The nanobody covered a patch on the cytochrome c oxidase copper chaperone Cox17 from Schizosaccharomyces, formed by two helices, the loop joining them and the end of the chain. Every structure and binding effect described here was computed, and none was measured.

Target sequence: MSEKMPASDASAVQQPEQEEKPKPCCACPETRKARDACLLESKNGPIECAKLIEAHRKCMAQYGYEV

Starting nanobody: QVQLQESGGGLVQPGGSLRLSCAASGSISKIYAEGWYRQVPGKERELVATIFEDGTTVFADSARGRFTISRGNAKNTVYLQMNNLKPEDTAVYYCWSFYTDGKEYLTWGQGTQVTVSS

Structure prediction before any mutation:
């Protein structure tokens, strides 16, 4: 289970916790979808979507991205 | 406070193109999102396009493939390039900016008329 199996199921790094940084296009898909859906449906512009825009921005900030 | 000024609207034939501009006056500390909505008389506003700080975009289905949105570098300006215009695109187009300078603000422009008619 450890590093002794480098060819298949063994991870060279046993701590892949959040170390893999998703690309900006693909990071935070749930908040991105919610933000985009709100903007597509909103009649009063982004004022109704402000919390969702902020939520996505905060999620992206966890990975060092500014949006 | 920031004020937004739209320009570039007008009358165009079907299949034609227009480029809308939205210039911000004033200082903006950080922009979260900017974009365009449109409103056909008697109907509710609908999203046309949004551009976010990281350059990613959202387009309404009616605009996807025909419109592009971009940001000018030096003038705090957002552009909407509209190609292959159709009569259904006739509306007042409003730009907007969602930004902060310690407190969050949403600002709208005055609107610019786009009319697509033969």
């Amino acid at each position: 289970m450890s590093e002794k199996m480098p060819a298949s199921d063994a991870s060279a790094v046993q701590q892949p916790e959040q170390e893999e940084k998703p690309k900006p296009c693909c990071a935070c898909p749930e908040t991105r979808k919610a933000r985009d859906a709100c903007l597509l449906e909103s009649k009063n512009g982004p004022i109704e979507c402000a919390k969702l825009i902020e939520a996505h921005r905060k999620c992206m900030a966890q990975y060092g991205y500014e949006v | 406070q920031v004020q937004l000024q739209e320009s570039g609207g007008g009358l165009v034939q079907p299949g034609g193109s227009l480029r809308l501009s939205c210039a911000a006056s004033g200082s903006i500390s950080k922009i979260y999102a900017e974009g365009w909505y449109r409103q056909v008389p008697g109907k509710e506003r609908e999203l046309v396009a949004t551009i976010f700080e990281d350059g990613t975009t959202v387009f309404a289905d009616s605009a996807r493939g025909r419109f592009t949105i971009s940001r000018g570098n030096a003038k705090n300006t957002v552009y909407l390039q509209m190609n292959n215009l159709k009569p259904e695109d006739t509306a007042v187009y409003y730009c907007w900016s969602f930004y902060t300078d310690g407190k969050e603000y949403l600002t709208w422009g005055q609107g610019t008329q786009v009319t697509v008619s033969s």

Numbering runs sequentially along each chain, with no antibody scheme applied. At the start, binder L47, F52 and V58 lay against the target's first helix, around L39 and L40. Binder W96, F98, L106 and W108 gathered near the beginning of the second, around target P46. Each mutant was made from the best design so far, called the parent sequence.

Predicted binding strength for the Y32->V, L106->A mutant seemed level with the parent sequence. Binder Y32, in CDR1, had rested against target R57, and L106, in CDR3, against target P46 and I47. Neither smaller side chain could be placed confidently, so it was unclear why trimming both cost so little. The pair was not kept.

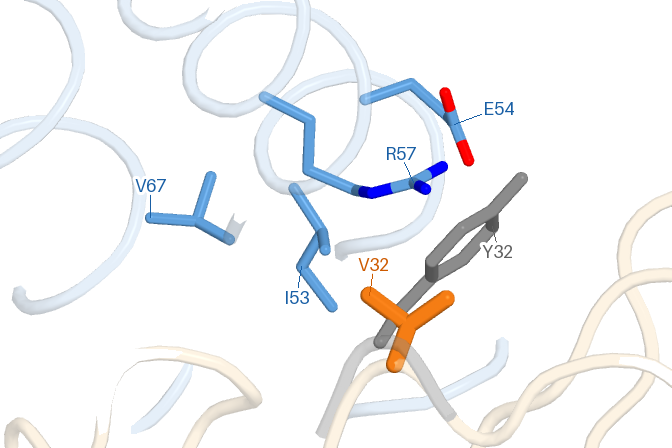
Y32->V near target I53, E54, R57 and V67, with the old side chain gray, the new one orange and target residues blue. In every panel, a dashed line is a polar contact in that particular model; the text counts only contacts that most of the models share.

The V58->Y mutant was predicted to bind less strongly than the parent sequence. The binder's valine, in CDR2, had packed against target D36 and L40. The tyrosine had no reliable modelled position, but its long, rigid ring may have been too bulky for this spot on the helix. Valine stayed.

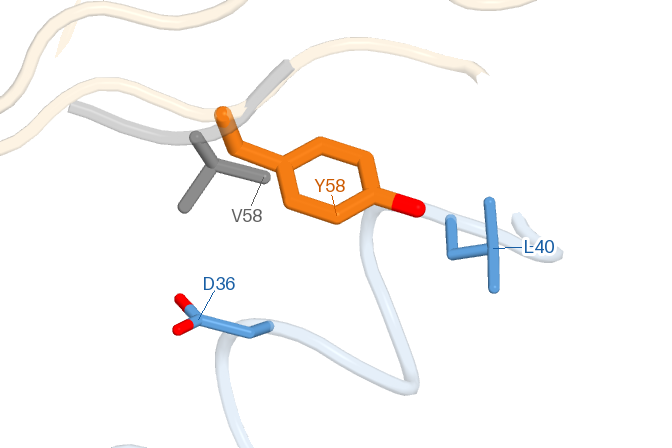
V58->Y beside target D36 and L40.

The T50->S, F98->M mutant came out at parity in predicted affinity. Binder position 50, in CDR2, only grazed target L39 with either side chain. In CDR3, F98 had lain on target A50 and I53, whereas methionine lay on P46 and A50. Binder Y32 and F52 picked up I53, and binder E53 formed a salt bridge with target R57. These gains may have offset the missing ring, but the parent sequence was retained.

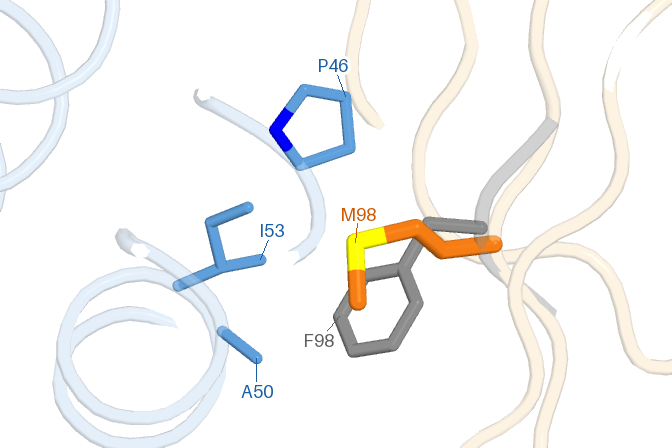
F98->M with target P46, A50 and I53.

With T56->S, the binder's modelled hold on the target was essentially unchanged. This CDR2 threonine had brushed target R32 and R35, and serine still brushed R35. The lost methyl group apparently contributed little, and the substitution was not adopted.

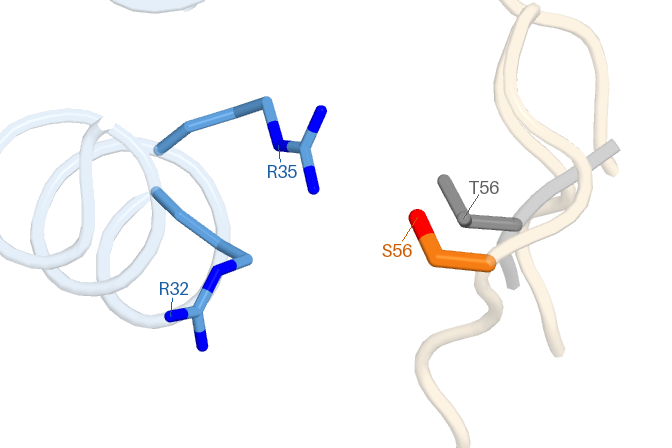
T56->S near target R32 and R35.

The binder was next altered by D54->N, which loosened its predicted grip. The CDR2 aspartate had packed against target V67, and the asparagine's position was uncertain. The two are similar in size, so the negative charge may have mattered on this arginine-rich face, although that contact alone did not explain the loss. Aspartate was kept.

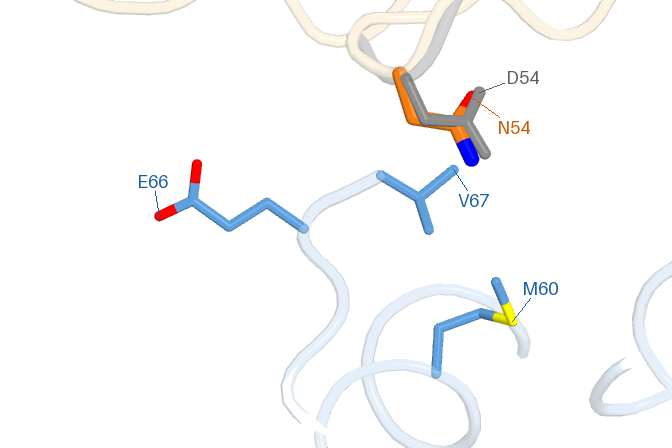
D54->N near target M60, E66 and V67.

Relative to the parent sequence, Y32->M with T56->V made the computed interaction weaker. Binder Y32 had leaned on target R57, while T56 had only skimmed R32 and R35. Both substitutions removed a hydroxyl near charged residues, but neither new side chain was modelled with confidence, and the loss could not be assigned to either. Both were dropped.

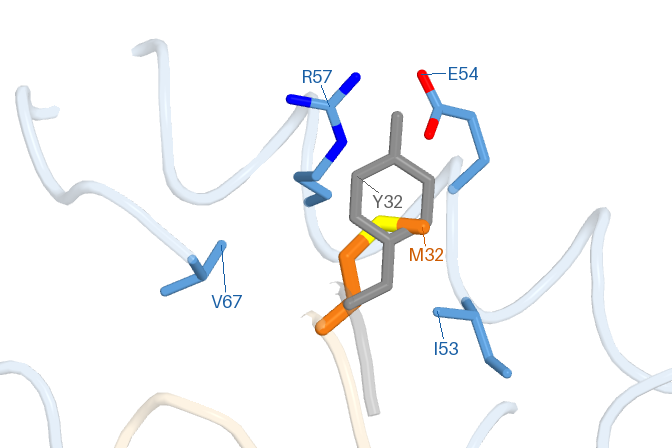
Y32->M among target I53, E54, R57 and V67.

For the T56->Q mutant, predicted binding strength appeared about equal to that of the parent sequence. The binder's threonine had been at the fringe of target R32 and R35, and the longer glutamine had no well-defined placement. Together with the serine result, this suggested some tolerance for polar side chains here. Threonine remained.

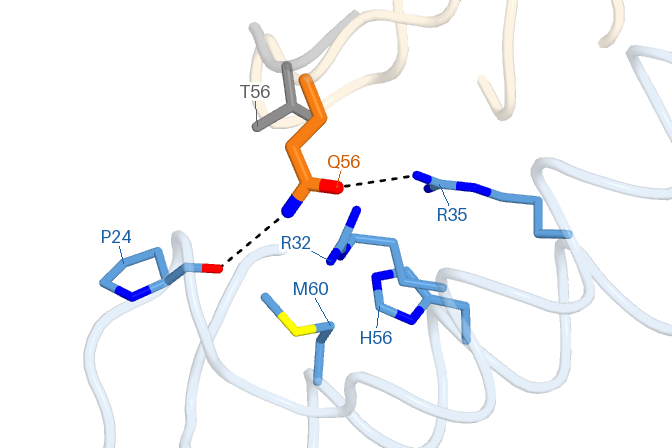
T56->Q with target P24, R32, R35, H56 and M60.

The T100->V, L106->E mutant was predicted to bind the target more strongly than the parent sequence. In CDR3, T100 had made no steady contact, whereas the similarly shaped but nonpolar valine packed against target R57. Glutamate at binder position 106 preserved leucine's contacts with target P46 and I47 and added a hydrogen bond to the I47 backbone. Backbone NH groups at the start of a helix often lack partners, which could make a carboxylate a good fit.

Elsewhere, binder Y32 gained a hydrogen bond to target R35 and contact with I53, and binder Y37 gained a hydrogen bond to target S42. Binder E53 lost its packing on V67. Neither substitution was tested alone, so the credit belonged to the pair, and this mutant became the parent sequence.

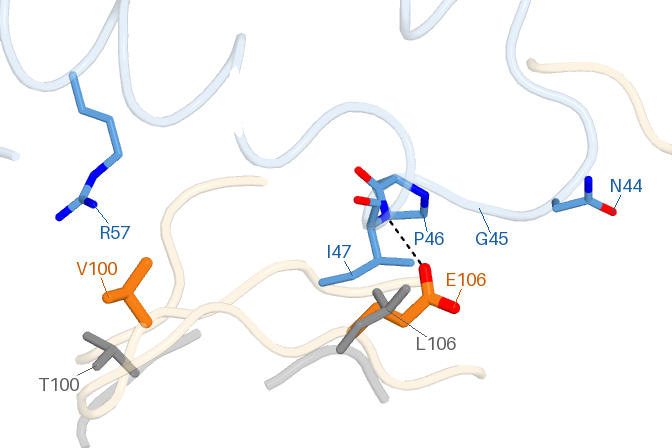
L106->E and T100->V with target N44, G45, P46, I47 and R57.

F52->V brought a large loss of predicted affinity. The CDR2 phenylalanine had packed against target R35 and L39, where a flat ring can cover both an arginine's stem and a leucine. Valine could not be located reliably and was probably too short to span them. Phenylalanine was retained.

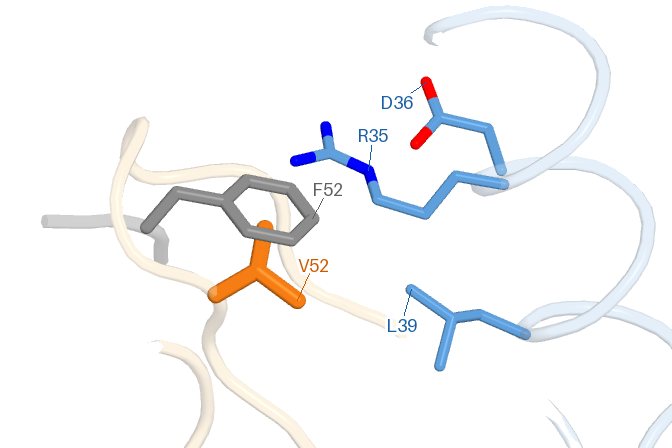
F52->V facing target R35, D36 and L39.

With T50->L, the binder's predicted hold on the target loosened. Threonine had made only marginal contact with target L39, and the model did not settle on a position for leucine. Since serine had been tolerated in a double mutant, the site may have had room only for a small residue. The substitution was discarded.

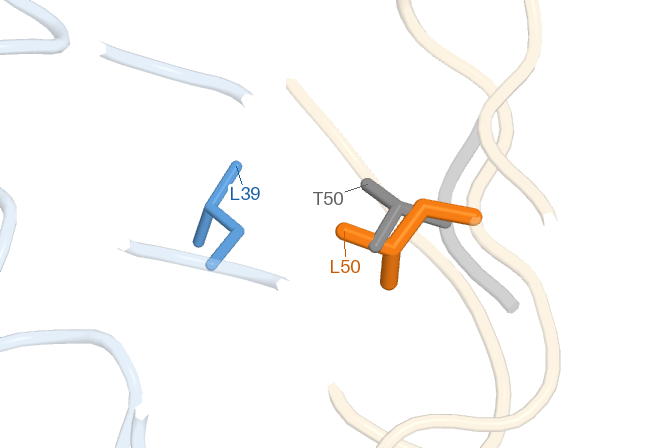
T50->L next to target L39.

Altering the binder by Y105->R left its computed grip much as it was. Old and new side chains at this CDR3 position both just reached target I47. Such a peripheral site probably gave neither the ring nor the positive charge much to do, and tyrosine stayed.

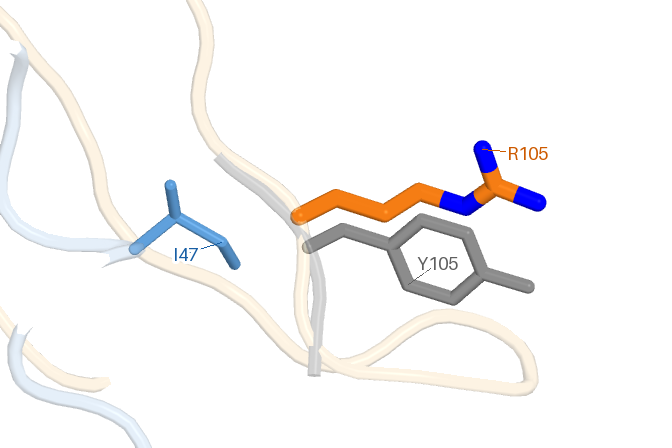
Y105->R near target I47.

Relative to the parent sequence, V58->L made the predicted interaction stronger. The binder's leucine kept valine's contacts with target D36 and L40 and also reached L39. One extra carbon seemed to fill out this hydrophobic patch without the bulk of the tyrosine tried earlier. The substitution was carried forward into the parent sequence.

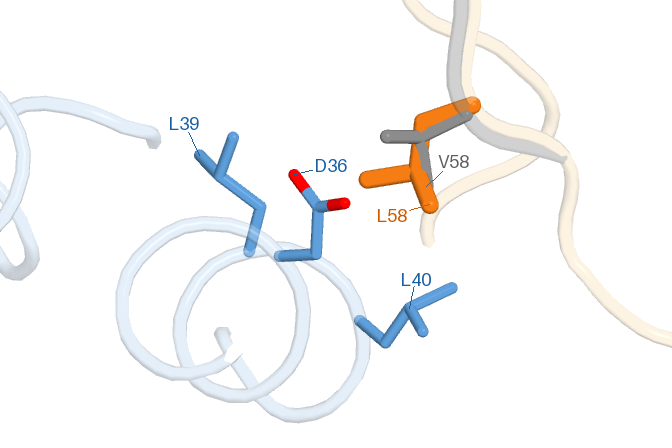
V58->L against target D36, L39 and L40.

Predicted binding strength for the F52->Y, L58->P mutant was far lower than for the parent sequence. Binder F52 had covered target R35 and L39, and L58 had covered D36, L39 and L40. Neither replacement had a trustworthy placement. Proline may have distorted the binder's strand, and the tyrosine hydroxyl may have been hard to accommodate, but the effects could not be separated. Neither was kept.

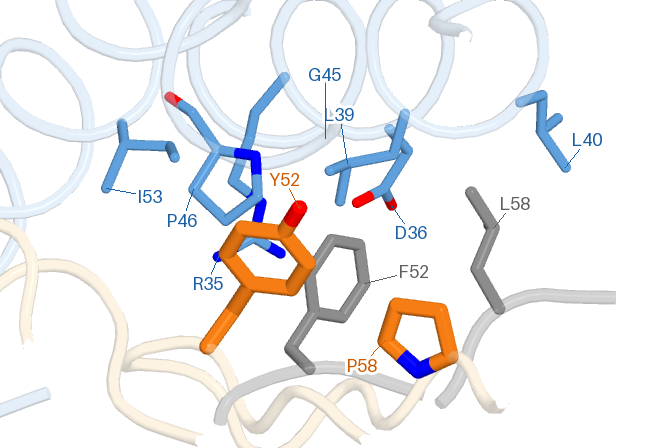
F52->Y and L58->P with target R35, D36, L39, L40, G45, P46 and I53.

The E53->N mutant was expected to bind more strongly than the parent sequence. The CDR2 glutamate had sat in faint contact with target E66, another acidic residue. Asparagine instead packed against target V67, and binder Y32 gained contact with V67 too. A shorter, neutral side chain plausibly eased repulsion and let the end of the target's chain settle closer. This mutant became the parent sequence.

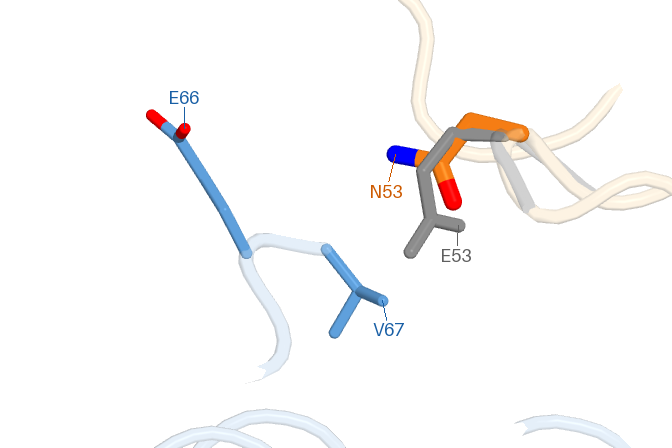
E53->N beside target E66 and V67.

For Y32->F with D54->Y, the result was a steep drop in predicted affinity. Binder Y32 had hydrogen-bonded to target R35 and packed against R35, I53, R57 and V67. Phenylalanine, lacking the hydroxyl, retained only I53 and R57. Binder D54 had lightly touched target P24, R32, M60 and V67, whereas tyrosine pressed on P24 and E66. Binder V100 also lost target R57. The missing hydrogen bond, the missing charge or the added bulk could each have contributed, and the pair was rejected.

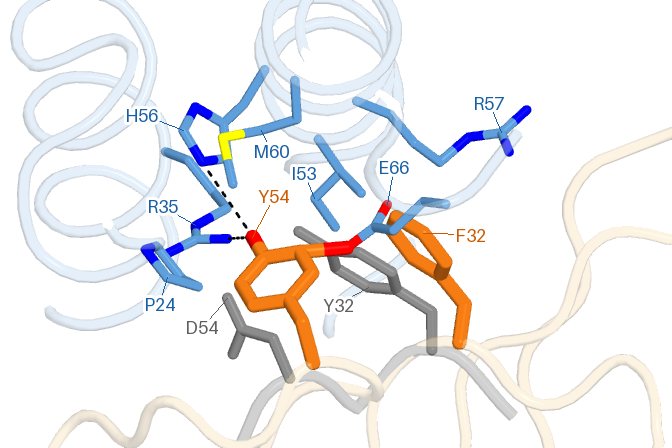
Y32->F and D54->Y with target P24, R35, I53, H56, R57, M60 and E66.

With F52->L and F98->V, the binder's modelled hold loosened greatly. Leucine still touched target R35 and L39, as F52 had. Binder F98, however, had by now spread over target P46, I47, A50 and I53, and valine reached only P46. Framework Y37 lost its packing on target S42, K43 and G45. Binder D54 gained salt bridges with target R32 and R35, which evidently did not compensate. Reduced hydrophobic coverage was a likely cause, though each substitution's share was unknown, and neither was kept.

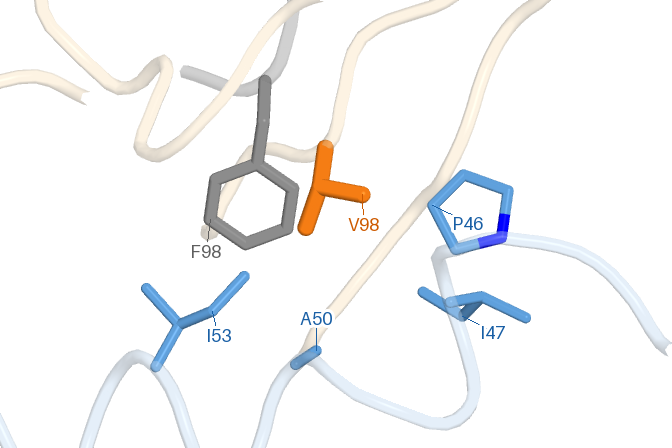
F98->V with target P46, I47, A50 and I53.

The best design overall carried E53->N, V58->L, T100->V and L106->E. It was predicted to bind far better than the starting nanobody, with moderate confidence in the modelled interface.

Final nanobody: QVQLQESGGGLVQPGGSLRLSCAASGSISKIYAEGWYRQVPGKERELVATIFNDGTTLFADSARGRFTISRGNAKNTVYLQMNNLKPEDTAVYYCWSFYVDGKEYETWGQGTQVTVSS

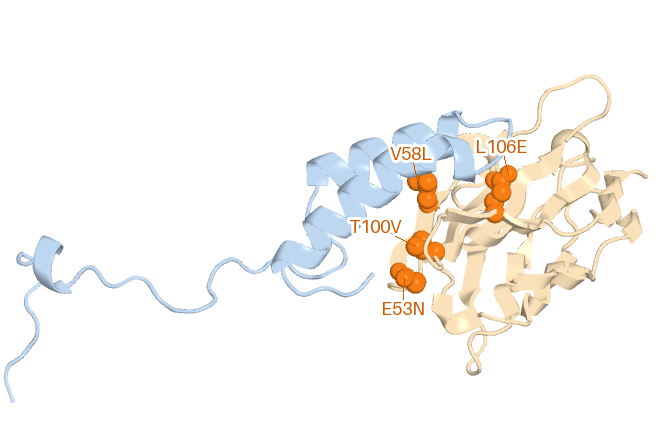
The whole final complex, with the target pale blue, the binder pale orange and side chains that differ from the start as orange spheres.

The predictions favored hydrophobic cover on both target helices. On the first, this meant phenylalanine at binder position 52 over target R35 and L39, and leucine at 58 over D36, L39 and L40. On the second, it meant a large nonpolar residue at binder position 98 near target P46 and A50, with V100 and E106 favored as a pair. Binder Y32 bridged the helices, although one early mutant tolerated its loss, and neutral N53 suited the target's acidic tail. Binder Y37, E44, L47, W96 and W108 also carried the interface, including a salt bridge from E44 to target K43, but were never varied.

The predictions argued against shrinking binder F52, putting tyrosine at 58 or leucine at 50, and replacing D54 with asparagine. Proline at 58, valine at 98 and phenylalanine at 32 appeared only in double mutants that fared badly, so the case against each was less direct. Polar substitutions at binder positions 56 and 105 offered no predicted gain.